# Designing a minibinder against a Mesorhizobium DUF995 protein

The target is a DUF995 domain-containing protein from an unclassified Mesorhizobium, possibly a single domain of it: MTTLSTAGFDPLPNDALKTLIVGKVLHLGKGNSVATYFADGKYDSVGTKDHSTGTYAFEGDKVCVHFMAGPTRKGSWCGQIAMIGTDYWLIATNGDRWKVKSITPLAEPAPKPS

The starting design is an 80-residue minibinder: SPLSPEAKRIQESIDFLIRMLSRQVAATGGGPASPVDAALLEILEAKVGELTKLTKKNKKQKAKRKEYKKRLKELKKKFQ

The target site spans helical residues D15, A16, T19 and L20, strand residues M83, Y88 and K101 to I103, and loop residues D10 to P13, T86 and V100. Every structure and binding outcome here is computed, and none is measured.

The starting design has no reliably modelled position on the target. All mutations are in the binder, and each variant is made from and compared with the best design so far, initially the starting one.

## R19Y + M20R + Q24H + I43K

Is predicted binding to the target worse or better with R19Y + M20R + Q24H + I43K? Worse. Helix 1 exchanges a charge for a ring at 19 and a hydrophobic chain for a charge at 20, and gains histidine at 24. Helix 2 gains a charge at 43. Neither design docks reliably, so contacts cannot explain the decline.

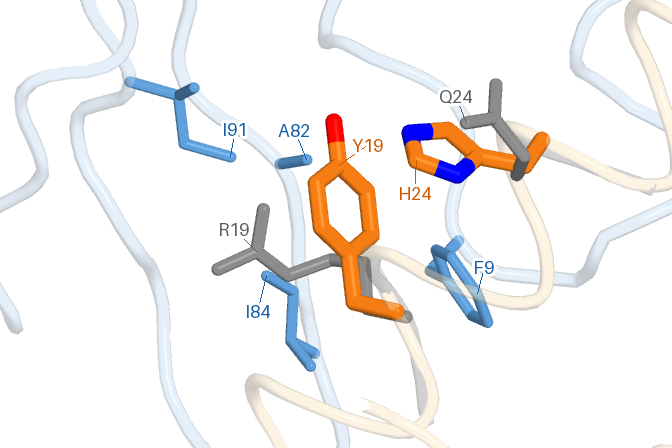
R19Y and Q24H near target F9, A82, I84 and I91, with the old binder overlaid on the new pose; in all close-ups, old side chains are gray, new ones orange and target residues blue. These views use one predicted model apiece and draw its polar contacts as dashes; the description keeps to bonds found in a majority of the models.

## D37H

Would D37H be considered an affinity-maturing change? No, it erodes predicted affinity. A small acid in helix 2 becomes a bulkier, mostly neutral ring. As the only mutation, it accounts for the loss, but the binder's placement is too uncertain to say why. D37 stays.

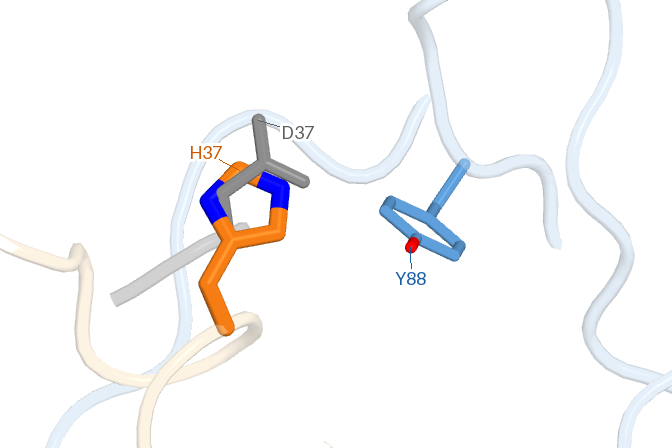
D37H beside target Y88.

## M20Y + Q24A

Is the predicted effect of M20Y + Q24A on affinity positive, negative, or null? Negative. On neighbouring turns of helix 1, a flexible methionine becomes a rigid aromatic and glutamine loses its hydrogen-bonding amide. No dependable interface appears, and both mutations are dropped.

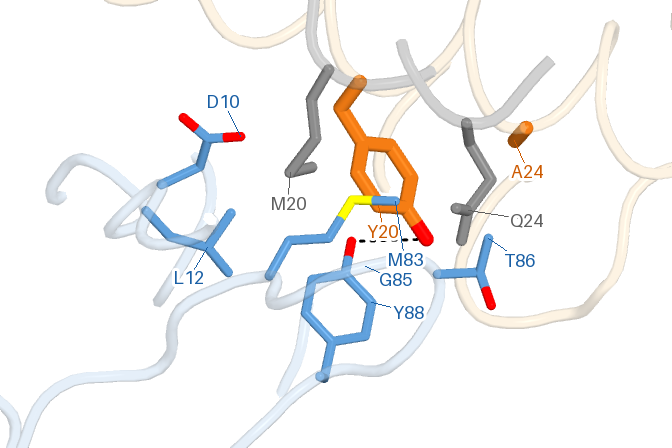
M20Y and Q24A with target D10, L12, M83, G85, T86 and Y88.

## A27E + V36A

In the computational model, does A27E + V36A tighten or loosen the complex with the target? It loosens the complex. The variant adds an acid to helix 1 and trims a hydrophobic side chain in helix 2. With docking still unresolved, the cause is unclear.

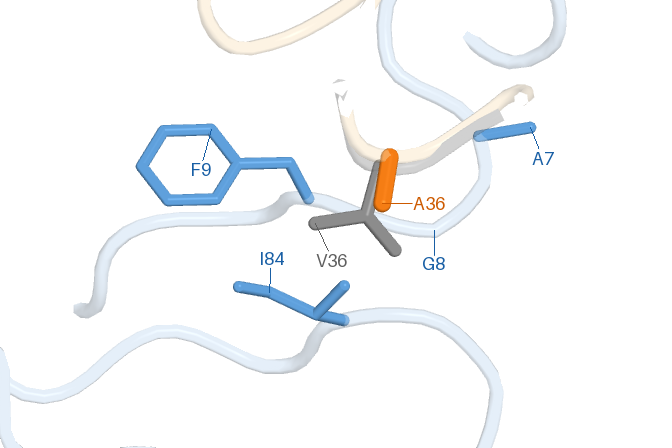
V36A near target A7, G8, F9 and I84, with the old binder overlaid on the new pose.

## I10V + F16E + R19Y + D37Q

Does I10V + F16E + R19Y + D37Q make modelled binding worse or better? Worse. Helix 1 has a shorter side chain at 10, an acid replacing the ring at 16 and no positive charge at 19, while helix 2 loses its acid at 37. There are no trustworthy contacts to separate these effects.

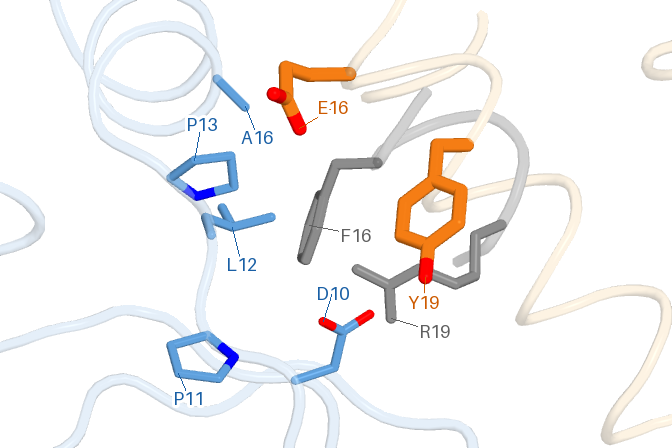
F16E and R19Y with target D10, P11, L12, P13 and A16.

## L17M + P35E + D37E + L40I

Is L17M + P35E + D37E + L40I expected to mature affinity? No, it is expected to erode it. The mutations at 17 in helix 1 and at 37 and 40 in helix 2 are conservative, while P35E swaps a rigid proline for a flexible acid. The binder remains unplaced, leaving the loss unexplained.

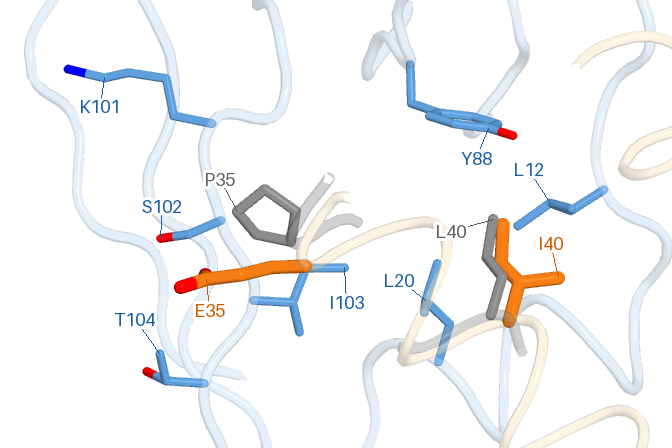
P35E and L40I with target L12, L20, Y88 and K101 to T104.

## K53R

Is the effect of K53R on computed affinity positive, negative, or null? Essentially null. This helix 2 swap preserves a long, positively charged side chain, and docking is uncertain with either one. The starting design remains the best design so far.

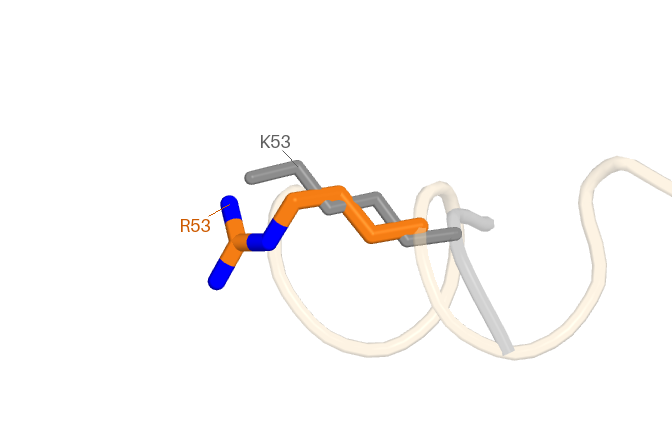
K53R, with no target residue close enough to be drawn.

## V36S + I43R

Does V36S + I43R tighten or loosen the modelled complex? It loosens it. Two hydrophobic residues in helix 2 become polar, one of them charged. Such side chains are harder to bury, although without a credible pose that explanation is only a guess.

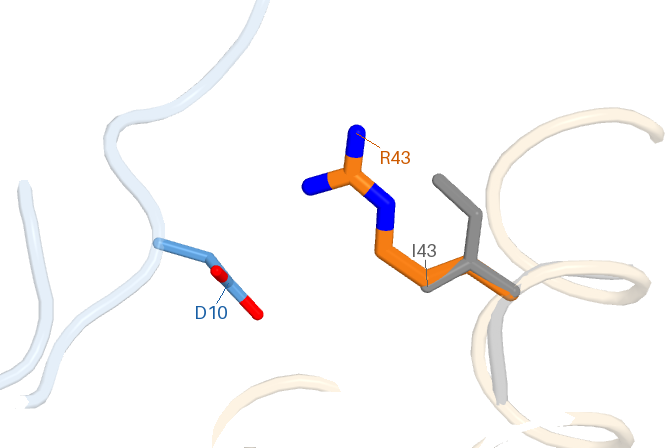
I43R near target D10, with the old binder overlaid on the new pose.

## S13N + L40H

Is binding predicted to be worse or better with S13N + L40H? Worse. A hydroxyl in helix 1 becomes a larger amide, and a leucine in helix 2 becomes a polar ring. The model again offers no firm contacts to interpret, and neither mutation is kept.

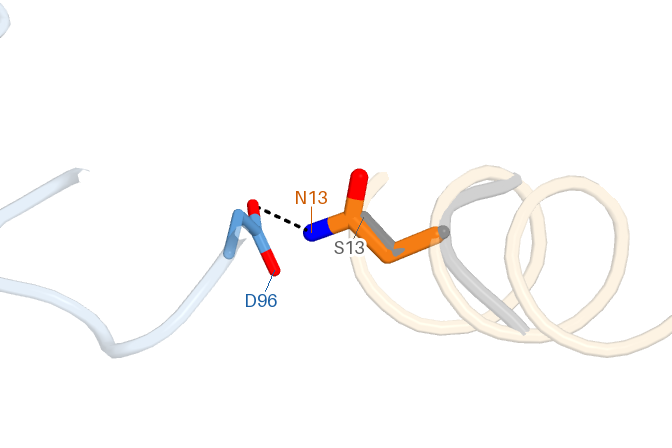
S13N near target D96, with the old binder overlaid on the new pose.

## F16I + L21Q + Q24L + T28S

Would F16I + L21Q + Q24L + T28S count as affinity-maturing? Yes, it matures predicted affinity, and the binder now takes a defined position. All four mutations lie in helix 1. I16 rests against target D10 and P13, Q21 hydrogen-bonds to target Y88, and L24 touches target T86. S28 has no lasting partner on the target.

Glutamine offers the tyrosine a hydrogen bond that leucine cannot, which may help orient the helix, but no single mutation can claim the gain. All four enter the best design so far.

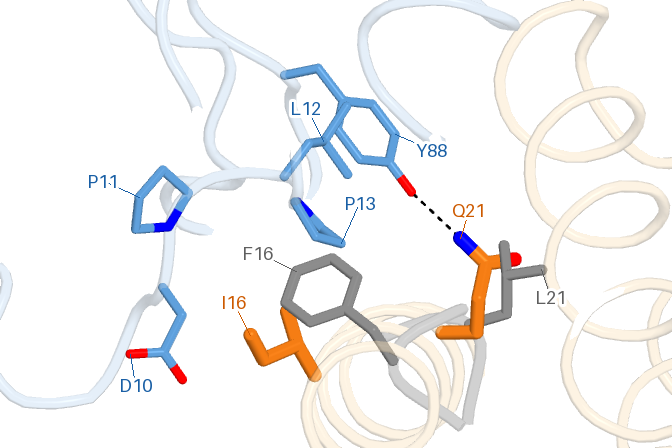
F16I and L21Q with target D10 to P13 and Y88.

## L24Q

Is the predicted effect of L24Q on affinity positive, negative, or null? Positive. Leucine at this helix 1 position only leans on target T86. The restored glutamine keeps that contact, reaches target M83 and hydrogen-bonds to the backbone of T86. Loops often leave backbone groups available for pairing, which probably explains why an amide suits this spot better than a hydrocarbon. Q24 is carried forward.

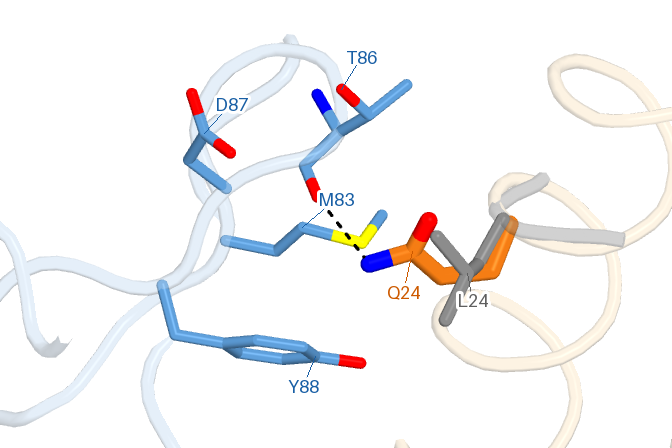
L24Q with target M83, T86, D87 and Y88.

## S13T + M20L

In the model, does S13T + M20L tighten or loosen the complex? It tightens it greatly. In helix 1, S13 lies against target P13. T13 keeps that contact and also meets target D15, forming a hydrogen bond with it. The binder's M20 touches target D10, L12, M83 and Y88, whereas its replacement leucine touches only D10 and M83.

Threonine adds a methyl group while keeping a hydroxyl suited to an acidic partner. Leucine is less flexible than methionine and may settle more easily despite its shorter reach. Their shares of the gain are unknown, and both are kept.

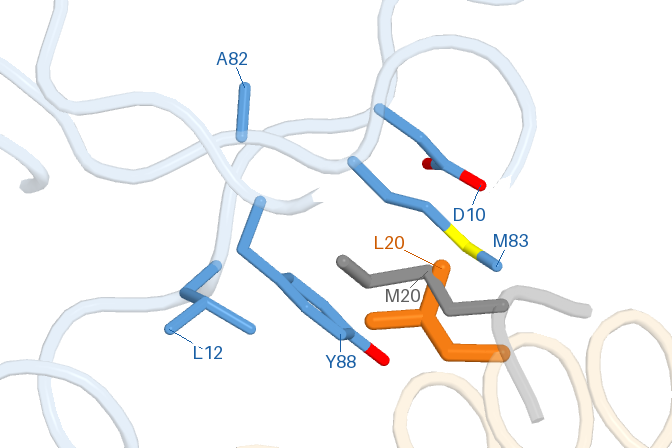
M20L with target D10, L12, A82, M83 and Y88.

## T13L + R19H + L20A + L40F

Is modelled binding worse or better with T13L + R19H + L20A + L40F? Far worse, and the defined pose is lost. In helix 1, T13L removes the hydroxyl bonded to target D15, R19H gives up the arginine that forms a salt bridge with target D10, and L20A shortens the side chain touching target D10 and M83. In helix 2, L40F puts a larger ring where leucine fits against target L12, L20 and Y88. Any of these could contribute, and the variant is discarded.

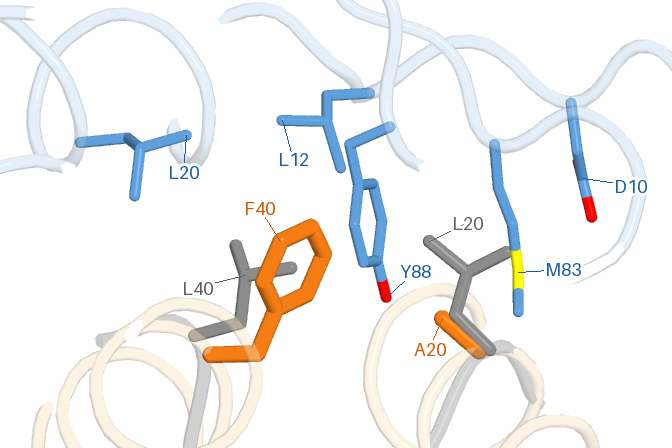
L40F and L20A with target D10, L12, L20, M83 and Y88, the variant overlaid on the earlier pose.

## I16F + R23K

Is I16F + R23K an affinity-maturing change in the predictions? Yes, it matures affinity. In helix 1 of the best design so far, I16 touches only target P13, while the restored phenylalanine covers the loop from D10 to P13. K23 keeps arginine's salt bridge with target D10 and its contact with M83.

Other contacts shift too. The binder's T13 moves from target P13 to A16, its L20 trades target D10 for Y88, and its L40 loses target L12. A flat ring against a proline-rich loop is a plausible source of the gain, although F16 is not tested alone. Both mutations are carried forward.

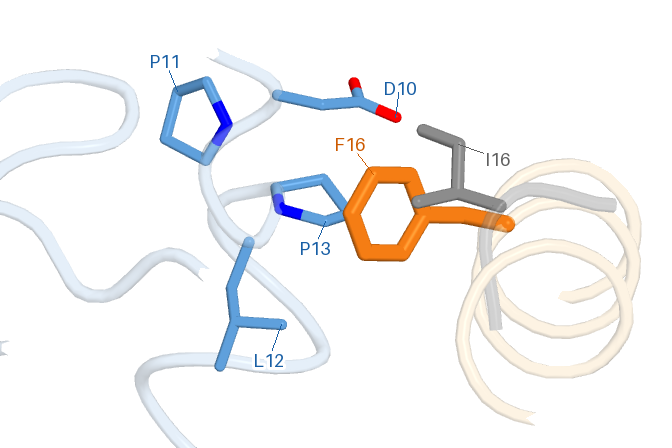
I16F with target D10, P11, L12 and P13.

## T13R + V36W

Is the expected effect of T13R + V36W on affinity positive, negative, or null? Strongly negative, with no reliable docking left. T13 in helix 1 hydrogen-bonds to target D15 and sits against A16, while V36 in helix 2 nestles against target Y88 and V100. Arginine could in principle pair with D15, but both replacements are much larger, so crowding at either position is a reasonable inference. Neither is kept.

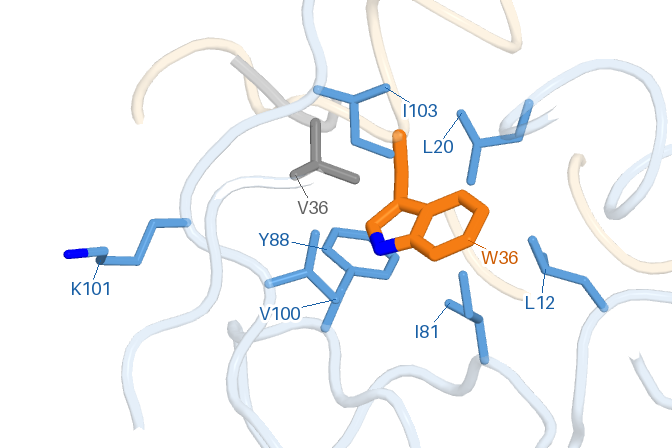
V36W with target L12, L20, I81, Y88, V100, K101 and I103, the variant overlaid on the earlier pose.

## F16Y + R19N + L20F + I43F

Does F16Y + R19N + L20F + I43F tighten or loosen the computed complex? It loosens it severely, and the binder's position becomes uncertain. In helix 1, F16Y adds a hydroxyl to the ring covering target D10 to P13, and R19N removes a charge paired with D10. Bulkier rings replace the binder's L20, which meets target M83 and Y88, and its helix 2 residue I43, which meets target T19 and L20. Lost charge pairing and overfilling are both possible causes. The variant is set aside.

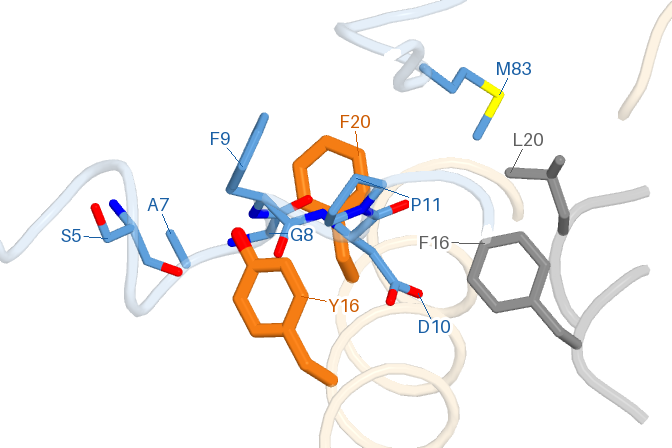
F16Y and L20F with target S5, A7 to P11 and M83, the variant overlaid on the earlier pose.

## Q24E + A27K

Is predicted binding worse or better with Q24E + A27K? Far worse, and the pose is no longer dependable. In helix 1, Q24 touches target M83 and T86 and bonds to the T86 backbone, while A27 only grazes T86. Glutamate has glutamine's shape but carries a charge and normally cannot donate a hydrogen bond. That may break the backbone link, or the long lysine may crowd the loop. Both mutations are dropped.

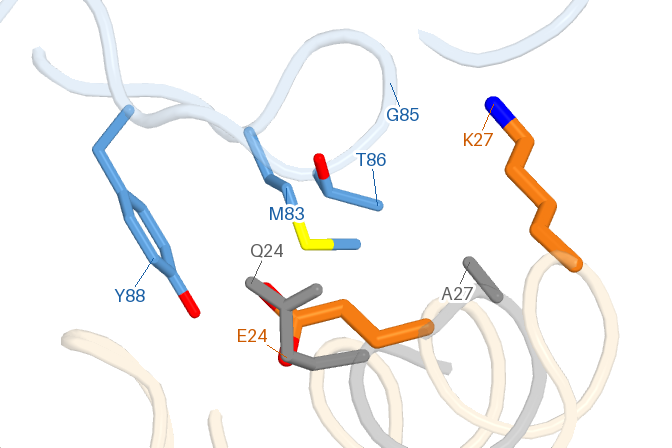
Q24E and A27K with target M83, G85, T86 and Y88, the variant overlaid on the earlier pose.

## The best design

The best design overall is the one produced by I16F + R23K: SPLSPEAKRIQETIDFLIRLQSKQVAASGGGPASPVDAALLEILEAKVGELTKLTKKNKKQKAKRKEYKKRLKELKKKFQ

It differs from the start by S13T + M20L + L21Q + R23K + T28S, since F16 and Q24 both return. Its predicted binding is far better than the starting design's, and its interface is modelled with confidence.

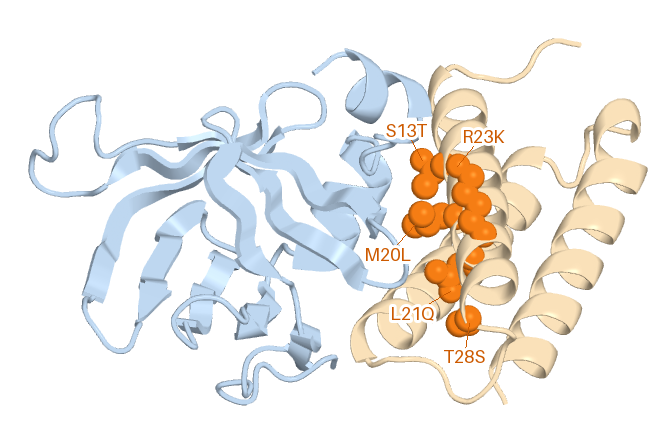
The whole final complex, with the target pale blue, the binder pale orange and side chains that differ from the start as orange spheres.

## What this target wants from a binder

On helix 1, the predictions favor a small hydroxyl-bearing residue at 13 for target D15, phenylalanine at 16 over the target's D10 to P13 loop, and leucine at 20 against target M83 and Y88. Positive side chains at 19 and 23 pair with target D10. Neutral amides at 21 and 24 bond to target Y88 and the T86 backbone, and glutamine's advantage over leucine at 24 is the only gain isolated to one mutation.

On helix 2, the favored design sets moderate-sized nonpolar residues against the target: P35 on S102, V36 on Y88 and V100, L40 on L20 and Y88, and I43 on T19 and L20. The binder's D37 hydrogen-bonds to target Y88, and its K47 forms a salt bridge with target D15.

The predictions disfavor histidine at 37. They also argue against large side chains at 13, bulky aromatics at 20, 36, 40 and 43, loss of the positive charge at 19, and new charges at 24 and 27, although these warnings come from combined mutations and so apply less certainly to any one position.